User: How can a binder cover exposed aromatic rings while also satisfying nearby arginines and a loop of polar backbone? That is the problem posed by this site on a bacterial acylphosphatase.

The target sequence is: MEKWHYLIKGKVQGVGFRWYVLNIARRIGISGWVKNLPDGRVEIVAESEPEQLELFTENIKKGHLGQNIYQINIEKAPATGKFKDFNISFS

The starting nanobody, numbered sequentially rather than by an antibody scheme, is: EVQLVESGGGLVQPGRSLTLSCAASGFTFSKYAMGWYRQAPGKQRELVALIYYSLSAYADSVKGRFTISRDNAKNSIYLQMNSLRPEDTALYYCAKDSTTAGDFGEGSALYWGQGTQVTVSS

Here is the predicted structure of the unmutated complex.
């Protein structure tokens, strides 16, 4: 189990991108969260097996809002085990 | 015209449950994100829960205690509030997004109901 921390640049706010990510995460069984950042980026924290995290990333890139993505930065670490589901974070 | 009518508020003891309802009209109900906001005295209105199609999301302070749901046949959303705490005391508003994109106030305007009061007190 790993934790992947995403920072996504692009036309990713105002287009339903957080719901797009939420739907993909729940379909695959990813735990964690997604939120909008004040600077226009989207932040994702995702925990699962590496193979599922690769599938999650692939689905984000290839789905209907994937073309809105300018850049994805991913930092990988051991999973914390803190998340039981996937949610949109409001902060 | 868009109309949102909340009901189900009241005075309840800590640890008890309450269900809020919001009846909606004047738009294609199933296509829009909707949600619940709340405002405590002296505070800004804050998001509680959202629903968009079959997907739901929650503020951290209510996650695991509150459940939002939708009934498209009745053009209504609901908020089931369990394990209520004094800090949940607020005026609760039903809200509808102005667009179908699901931004829910983050770049789009919101339509508001009149609010229903929830008071959690011994």
């Amino acid at each position: 189990m790993e934790k992947w921390h995403y920072l996504i640049k692009g036309k990713v706010q105002g287009v339903g991108f957080r719901w797009y990510v939420l739907n993909i995460a729940r379909r695959i069984g990813i735990s964690g969260w997604v939120k909008n950042l004040p600077d226009g980026r989207v932040e994702i924290v995702a925990e699962s097996e590496p193979e599922q995290l690769e599938l999650f990333t692939e689905n984000i890139k290839k789905g209907h809002l994937g073309q809105n993505i300018y850049q994805i930065n991913i930092e990988k670490a051991p999973a914390t085990g803190k998340f039981k589901d996937f949610n949109i974070s409001f902060s | 015209e868009v109309q949102l009518v909340e009901s189900g508020g009241g005075l309840v003891q800590p640890g008890r449950s309450l269900t809020l309802s919001c009846a909606a009209s004047g738009f294609t109900f199933s296509k829009y994100a909707m949600g619940w906001y709340r405002q405590a005295p002296g505070k800004q209105r804050e998001l509680v829960a959202l629903i968009y199609y079959s997907l739901s999301a929650y503020a951290d302070s209510v996650k695991g205690r509150f459940t939002i749901s939708r009934d498209n046949a009745k053009n209504s959303i609901y908020l089931q509030m369990n394990s209520l705490r004094p800090e949940d005391t607020a005026l609760y508003y039903c809200a509808k997004d102005s667009t179908t994109a699901g931004d829910f106030g983050e770049g789009s305007a919101l339509y508001w109901g009149q609010g229903t009061q929830v008071t959690v007190s011994s």

Advisor: The nanobody divides the work. Its CDR2 and nearby framework lie against target W19 and F90, while CDR3 makes polar contacts with the target's G14 to G16 loop and R18. All structures and binding effects described here are computed predictions, and none is measured.

User: What does L50K+Y52N+Y58S do?

Advisor: It is predicted to diminish binding greatly. In the starting binder, L50 rests against target W19 and F90, Y52 touches target W19, and the Y58 backbone hydrogen-bonds to target N87. The variant cannot be placed reliably, so its contacts are unknown. Burying lysine's charge beside those rings may be costly, but no replacement is isolated here.

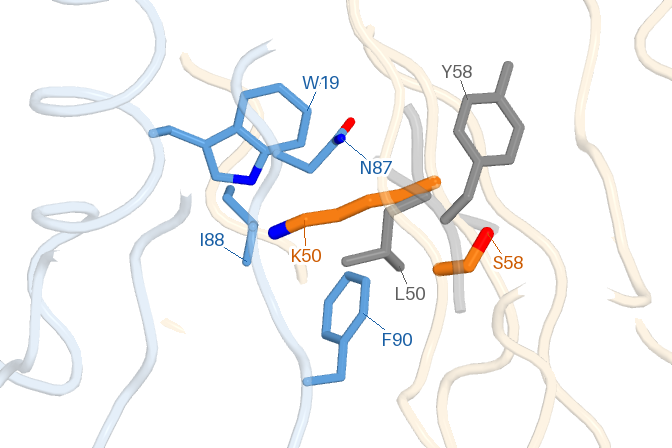
L50K and Y58S are shown with old side chains in gray, new ones in orange, and target W19, N87, I88 and F90 in blue. Dashes in these pictures mark polar contacts in a single prediction; the discussion ignores those that don't recur across predictions.

User: How does Y52W+Y58R+G102V fare?

Advisor: Predicted binding is again sharply diminished, so the start remains the parent sequence. Besides the two tyrosines, this changes binder G102, whose backbone hydrogen-bonds to target W19. No dependable complex emerges. Branched valine might distort a turn that suits glycine, although either other replacement could contribute.

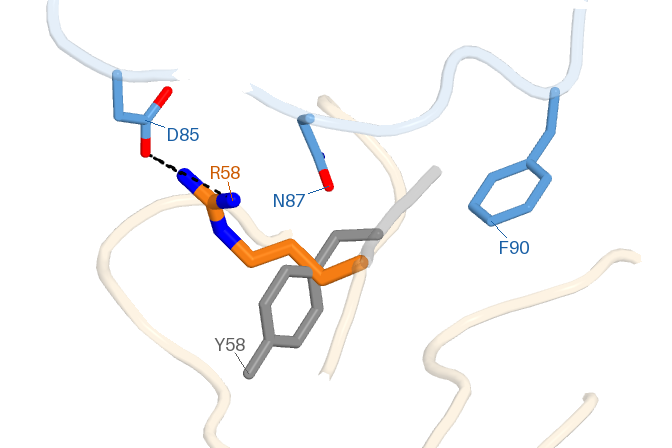
Y58R is shown with target D85, N87 and F90.

User: What about G105D?

Advisor: This replacement is predicted to boost binding, and the variant becomes the parent sequence. The CDR3 glycine has no lasting target contact, and aspartate only grazes target G14, R18 and N36. Nearby, the hydrogen bond to the target G16 backbone passes from binder A101 to binder D103. The benefit may therefore come from a change in loop shape.

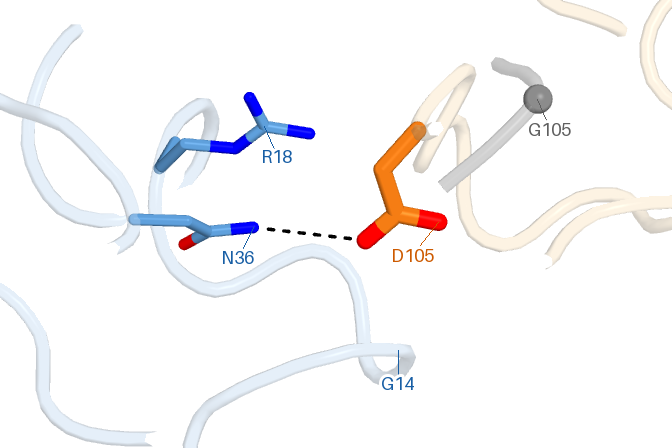
G105D appears beside target G14, R18 and N36.

User: What happens with G102R?

Advisor: It is predicted to diminish binding. Arginine keeps the backbone hydrogen bond that glycine makes to target W19, but neighboring binder A101 loses contact with target V15. Making room for a side chain may nudge this part of CDR3 away from the target loop.

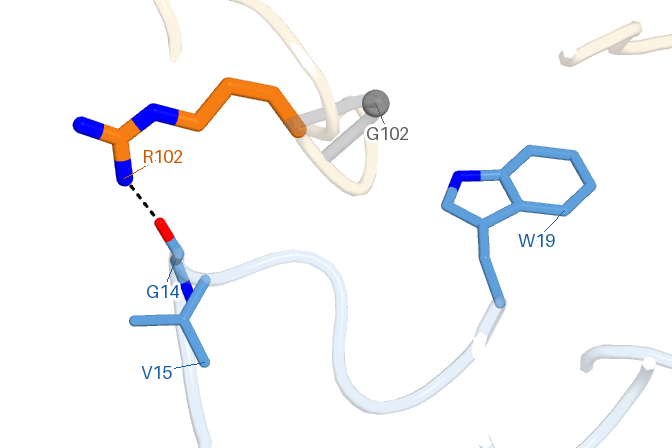
G102R is drawn with target G14, V15 and W19.

User: And S54I+Y58S+G102V?

Advisor: Together they are predicted to diminish binding severely. Binder S54 has no persistent target contact, whereas Y58 and G102 bond through their backbones to target N87 and W19, respectively. The variant has no trustworthy bound arrangement, so contacts cannot show which replacement matters.

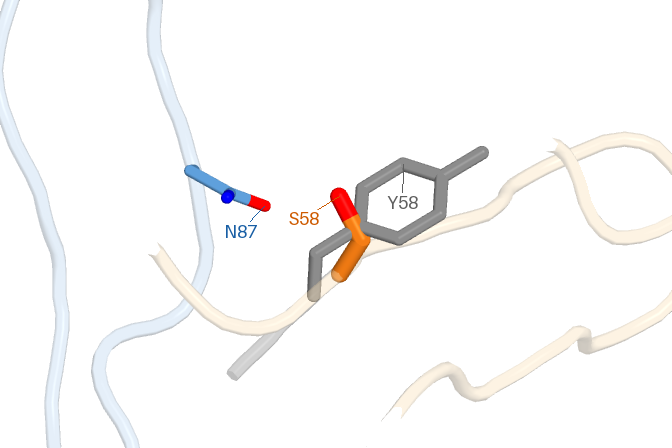
Y58S is shown next to target N87.

User: What is the effect of D105H?

Advisor: Predicted binding is essentially unchanged, and the parent sequence keeps D105. Aspartate's faint contacts with target G14, R18 and N36 disappear, and histidine forms no stable ones. This argues against negative charge explaining the earlier gain. Perhaps either side chain helps by making the loop less flexible than it is with glycine.

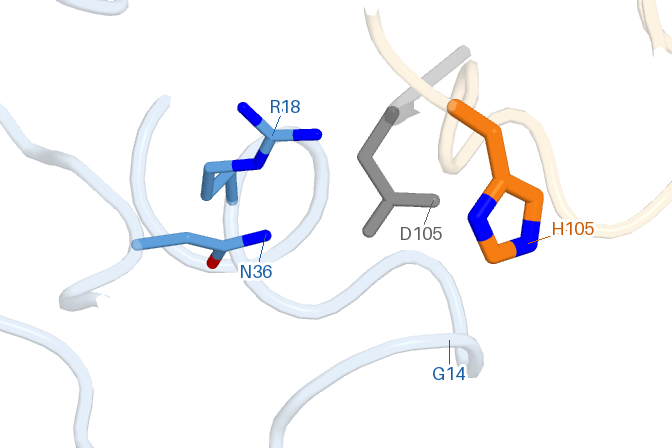
D105H appears with target G14, R18 and N36.

User: How does G102M compare with the parent sequence?

Advisor: Methionine is predicted to diminish binding. As with arginine, the backbone bond to target W19 survives while binder A101 loses its hold on target V15. A neutral and a charged side chain give the same pattern, suggesting that the difficulty is bulk or backbone geometry.

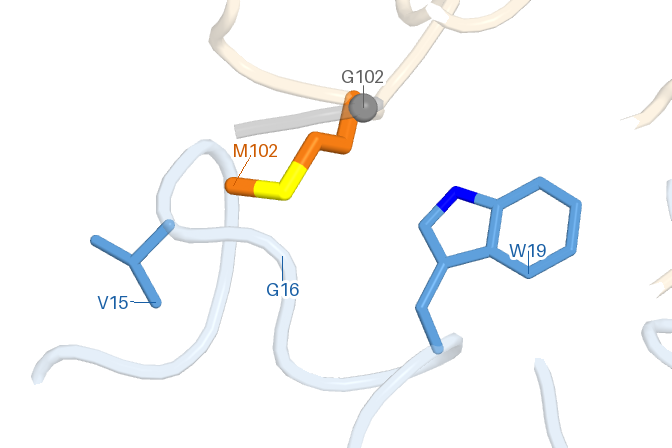
G102M is drawn with target V15, G16 and W19.

User: What does Y52R do?

Advisor: A boost in binding is predicted, and R52 joins D105 in the parent sequence. Both tyrosine and arginine lie against target W19 from this CDR2 position, so the contacts alone do not explain the gain. Arginine's flat, positively charged end can be attracted to a tryptophan ring, making a cation–pi interaction a plausible reason.

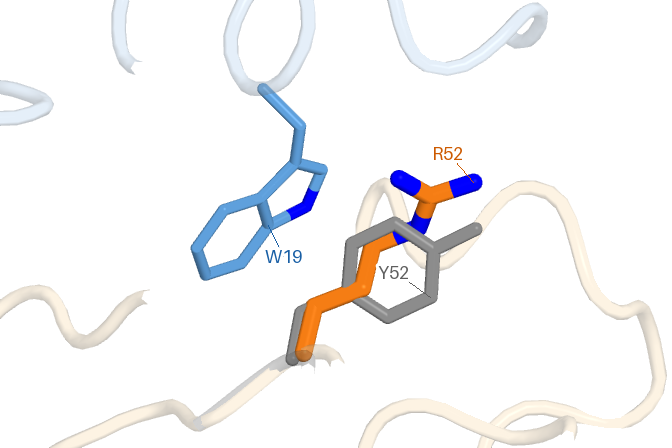
Y52R is shown beside target W19.

User: What about L55Y?

Advisor: It is predicted to diminish binding greatly. In CDR2, leucine sits against W19, L22 and N23 of the target helix. Tyrosine keeps those contacts, reaches target R26 and adds a hydrogen bond to target N23, none of which accounts for the loss. The rigid ring may fit poorly, or its hydroxyl may give up favorable contact with water. Touching more of the target need not improve a design.

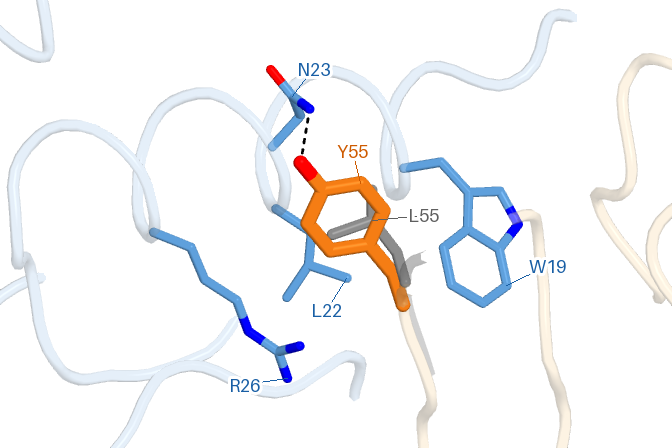
L55Y appears with target W19, L22, N23 and R26.

User: How does R52N+S56K+G102F fare?

Advisor: Binding is predicted to diminish steeply. In the parent sequence, R52 and G102 engage target W19, and the S56 backbone bonds to target R26. The variant's placement is too uncertain to assign contacts. Asparagine may cover the tryptophan poorly, lysine may repel target R26, and phenylalanine may crowd CDR3, but these possibilities cannot be separated.

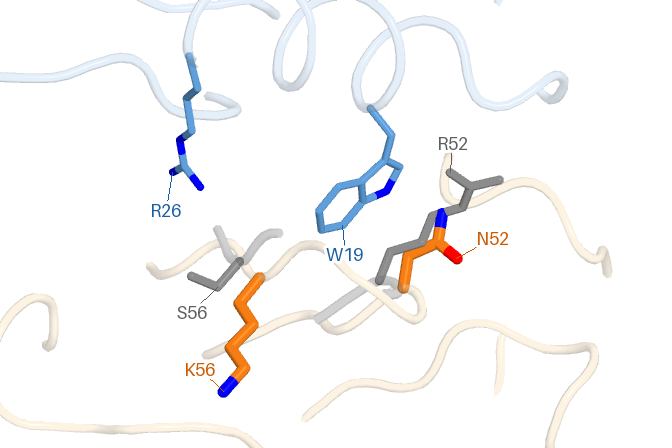
S56K and R52N are drawn with target W19 and R26.

User: And L50Y+S56M+Y58H?

Advisor: This variant is predicted to diminish binding by a wide margin. Binder Y50 still meets target W19 and F90, but M56 and H58 only brush the surface, losing the backbone bonds to target R26 and N87. New contacts, binder A59 against target F90 and a salt bridge from binder D103 to target R18, do not compensate. The replacements may jointly shift CDR2, which would explain how side-chain changes break backbone bonds.

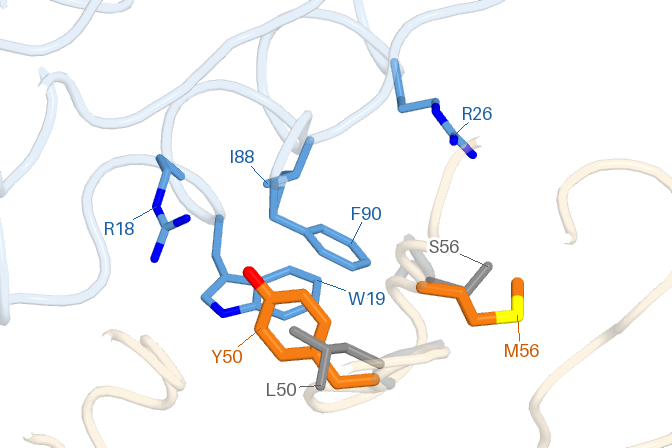
L50Y and S56M are shown with target R18, W19, R26, I88 and F90.

User: What happens with D103G?

Advisor: It is predicted to leave binding about the same, so the parent sequence retains D103. Glycine loses aspartate's contact with target G14 and its hydrogen bonds to the target backbone from G14 to G16, but keeps its own backbone bond to target R18. Meanwhile, binder D105 gains a salt bridge with target R18, and binder E106 touches target Q13 and bonds to the target G14 backbone. These neighboring acids may make up for the missing carboxylate.

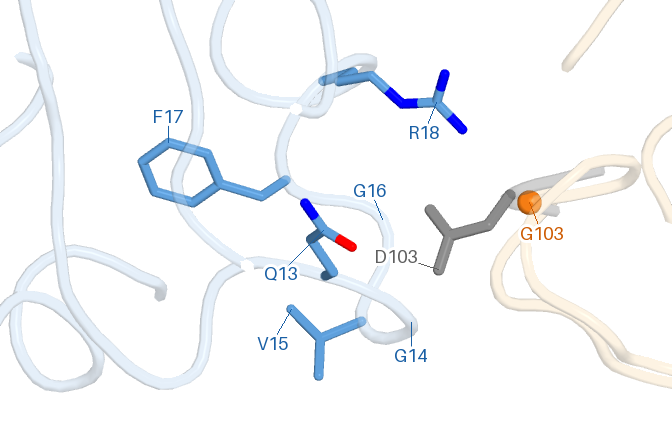
D103G appears with target Q13, G14, V15, G16, F17 and R18.

User: What is the effect of L50K+R52L+D103N?

Advisor: The combination is predicted to diminish binding heavily. It alters both halves of the interface: binder L50 and R52 at the target's aromatic patch, and binder D103 at the target loop. No reliable binding geometry is found. L50K also appears in an earlier unfavorable variant, but neither combination isolates it.

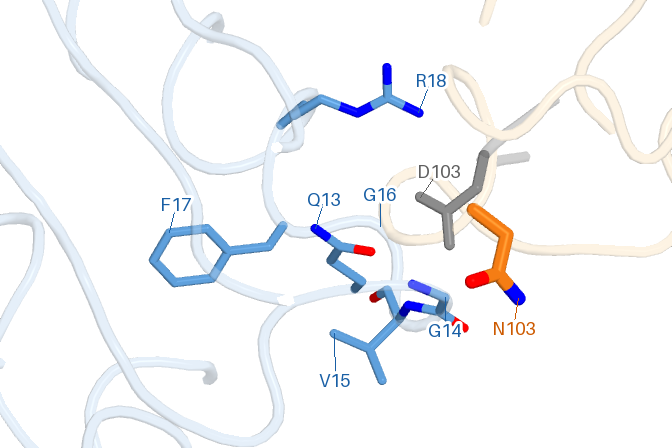
D103N, with the variant laid onto the parent sequence's pose, is shown with target Q13, G14, V15, G16, F17 and R18.

User: What does S56T+T99S+A101Y do?

Advisor: It is predicted to boost binding, and all three replacements enter the parent sequence. Binder T56 preserves the backbone bond to target R26, binder position 99 has no regular target contact before or after, and binder Y101 rests on target V15 as alanine does. Binder D103 loses its bond to the target G14 backbone. Tyrosine might cover the valine more fully, but the gain can only be assigned to the set.

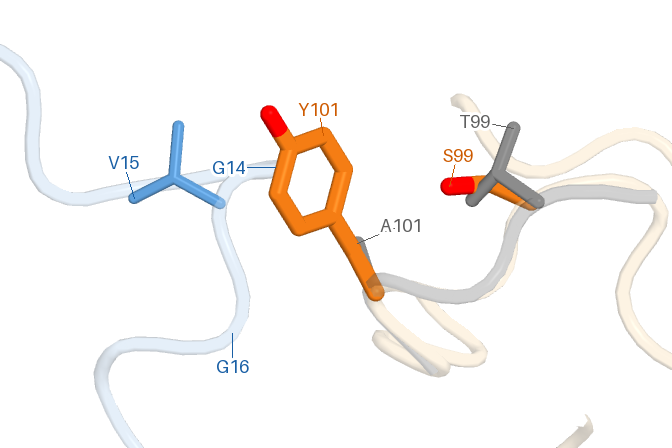
A101Y and T99S are drawn with target G14, V15 and G16.

User: How about T56V+Y58R+G102A?

Advisor: Predicted binding is greatly diminished. Binder V56 keeps the backbone bond to target R26. However, binder R58 loses the bond to target N87 and merely skims target F90, while binder A102 loses the bond to target W19 and scarcely reaches target G14. Binder D103 also stops bonding to the target V15 backbone. Both binding loops seem to loosen, though each replacement's share is unknown.

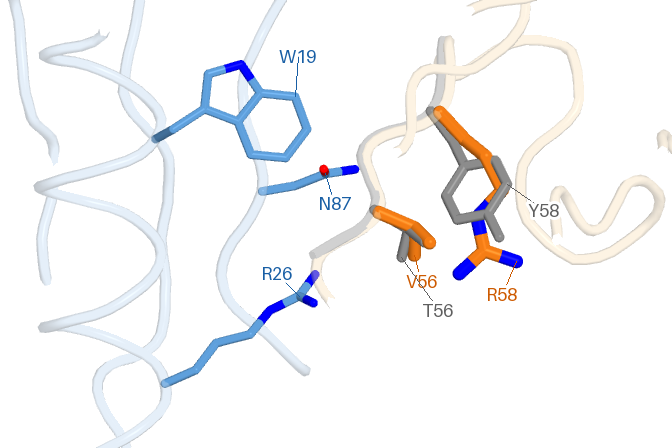
T56V and Y58R appear with target W19, R26 and N87.

User: What does G102R do in the current parent sequence?

Advisor: Here it is predicted to diminish binding sharply, a larger loss than before. Arginine now forfeits the backbone bond to target W19 and only grazes target G14 and G16. Binder Y101 leaves target V15, and binder D103 loses its contact with target G14 and its bond to the target V15 backbone. Binder D103 instead bonds to target W19, and binder D105 engages target G14, suggesting that the loop slips. With bulky Y101 next door, CDR3 may have less room to absorb a side chain.

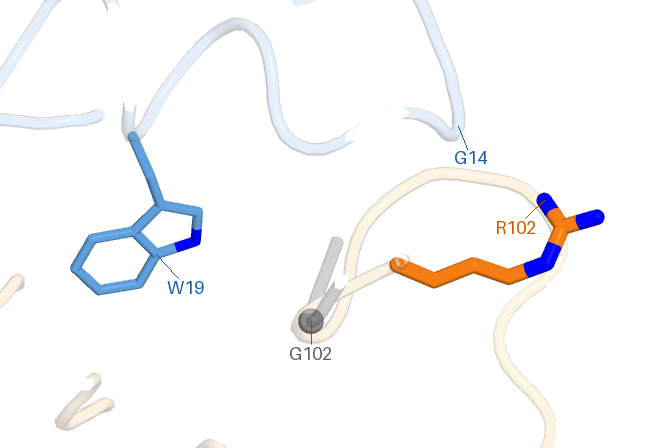
G102R is shown with target G14 and W19.

User: Which design is best overall?

Advisor: The one carrying Y52R+S56T+T99S+A101Y+G105D. These replacements together are predicted to boost binding greatly over the start, and the interface is modelled with confidence.

Its sequence is: EVQLVESGGGLVQPGRSLTLSCAASGFTFSKYAMGWYRQAPGKQRELVALIRYSLTAYADSVKGRFTISRDNAKNSIYLQMNSLRPEDTALYYCAKDSSTYGDFDEGSALYWGQGTQVTVSS

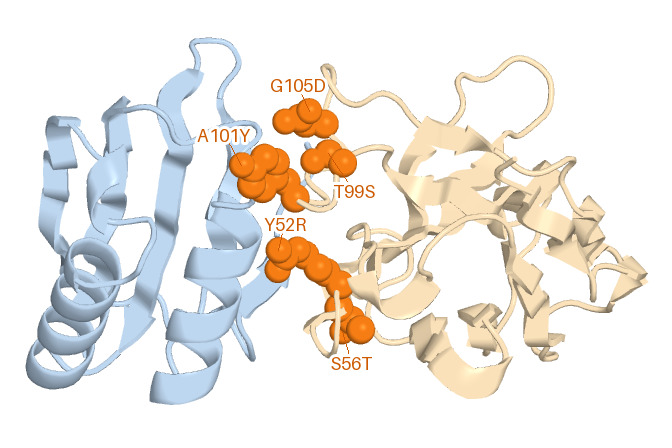
The whole final complex is shown with the target in pale blue, the binder in pale orange, and side chains that differ from the start as orange spheres.

User: What does this target want from a binder?

Advisor: The predictions favor aliphatic side chains around target W19 and F90, supplied by binder L47, L50, L55 and A57, with arginine preferred to tyrosine at binder position 52. Binder T56 and Y58 border that patch with backbone bonds to target R26 and N87, and binder K63 pairs with target D85.

In CDR3, they favor glycine at 102 and appear to favor an acidic group near the target's G14 to G16 backbone, provided by binder D103 or possibly its neighbors. At binder position 105, aspartate improves on glycine and histidine does about as well as aspartate. Binder T56, S99 and Y101 are supported only as a group.

The clearest things to avoid are a side chain at binder position 102 and tyrosine at 55. Replacing binder L50 or Y58 also looks risky, although that evidence comes entirely from combined replacements. Overall, the predictions favor covering the aromatic patch while preserving the backbone hydrogen bonds on either side of it.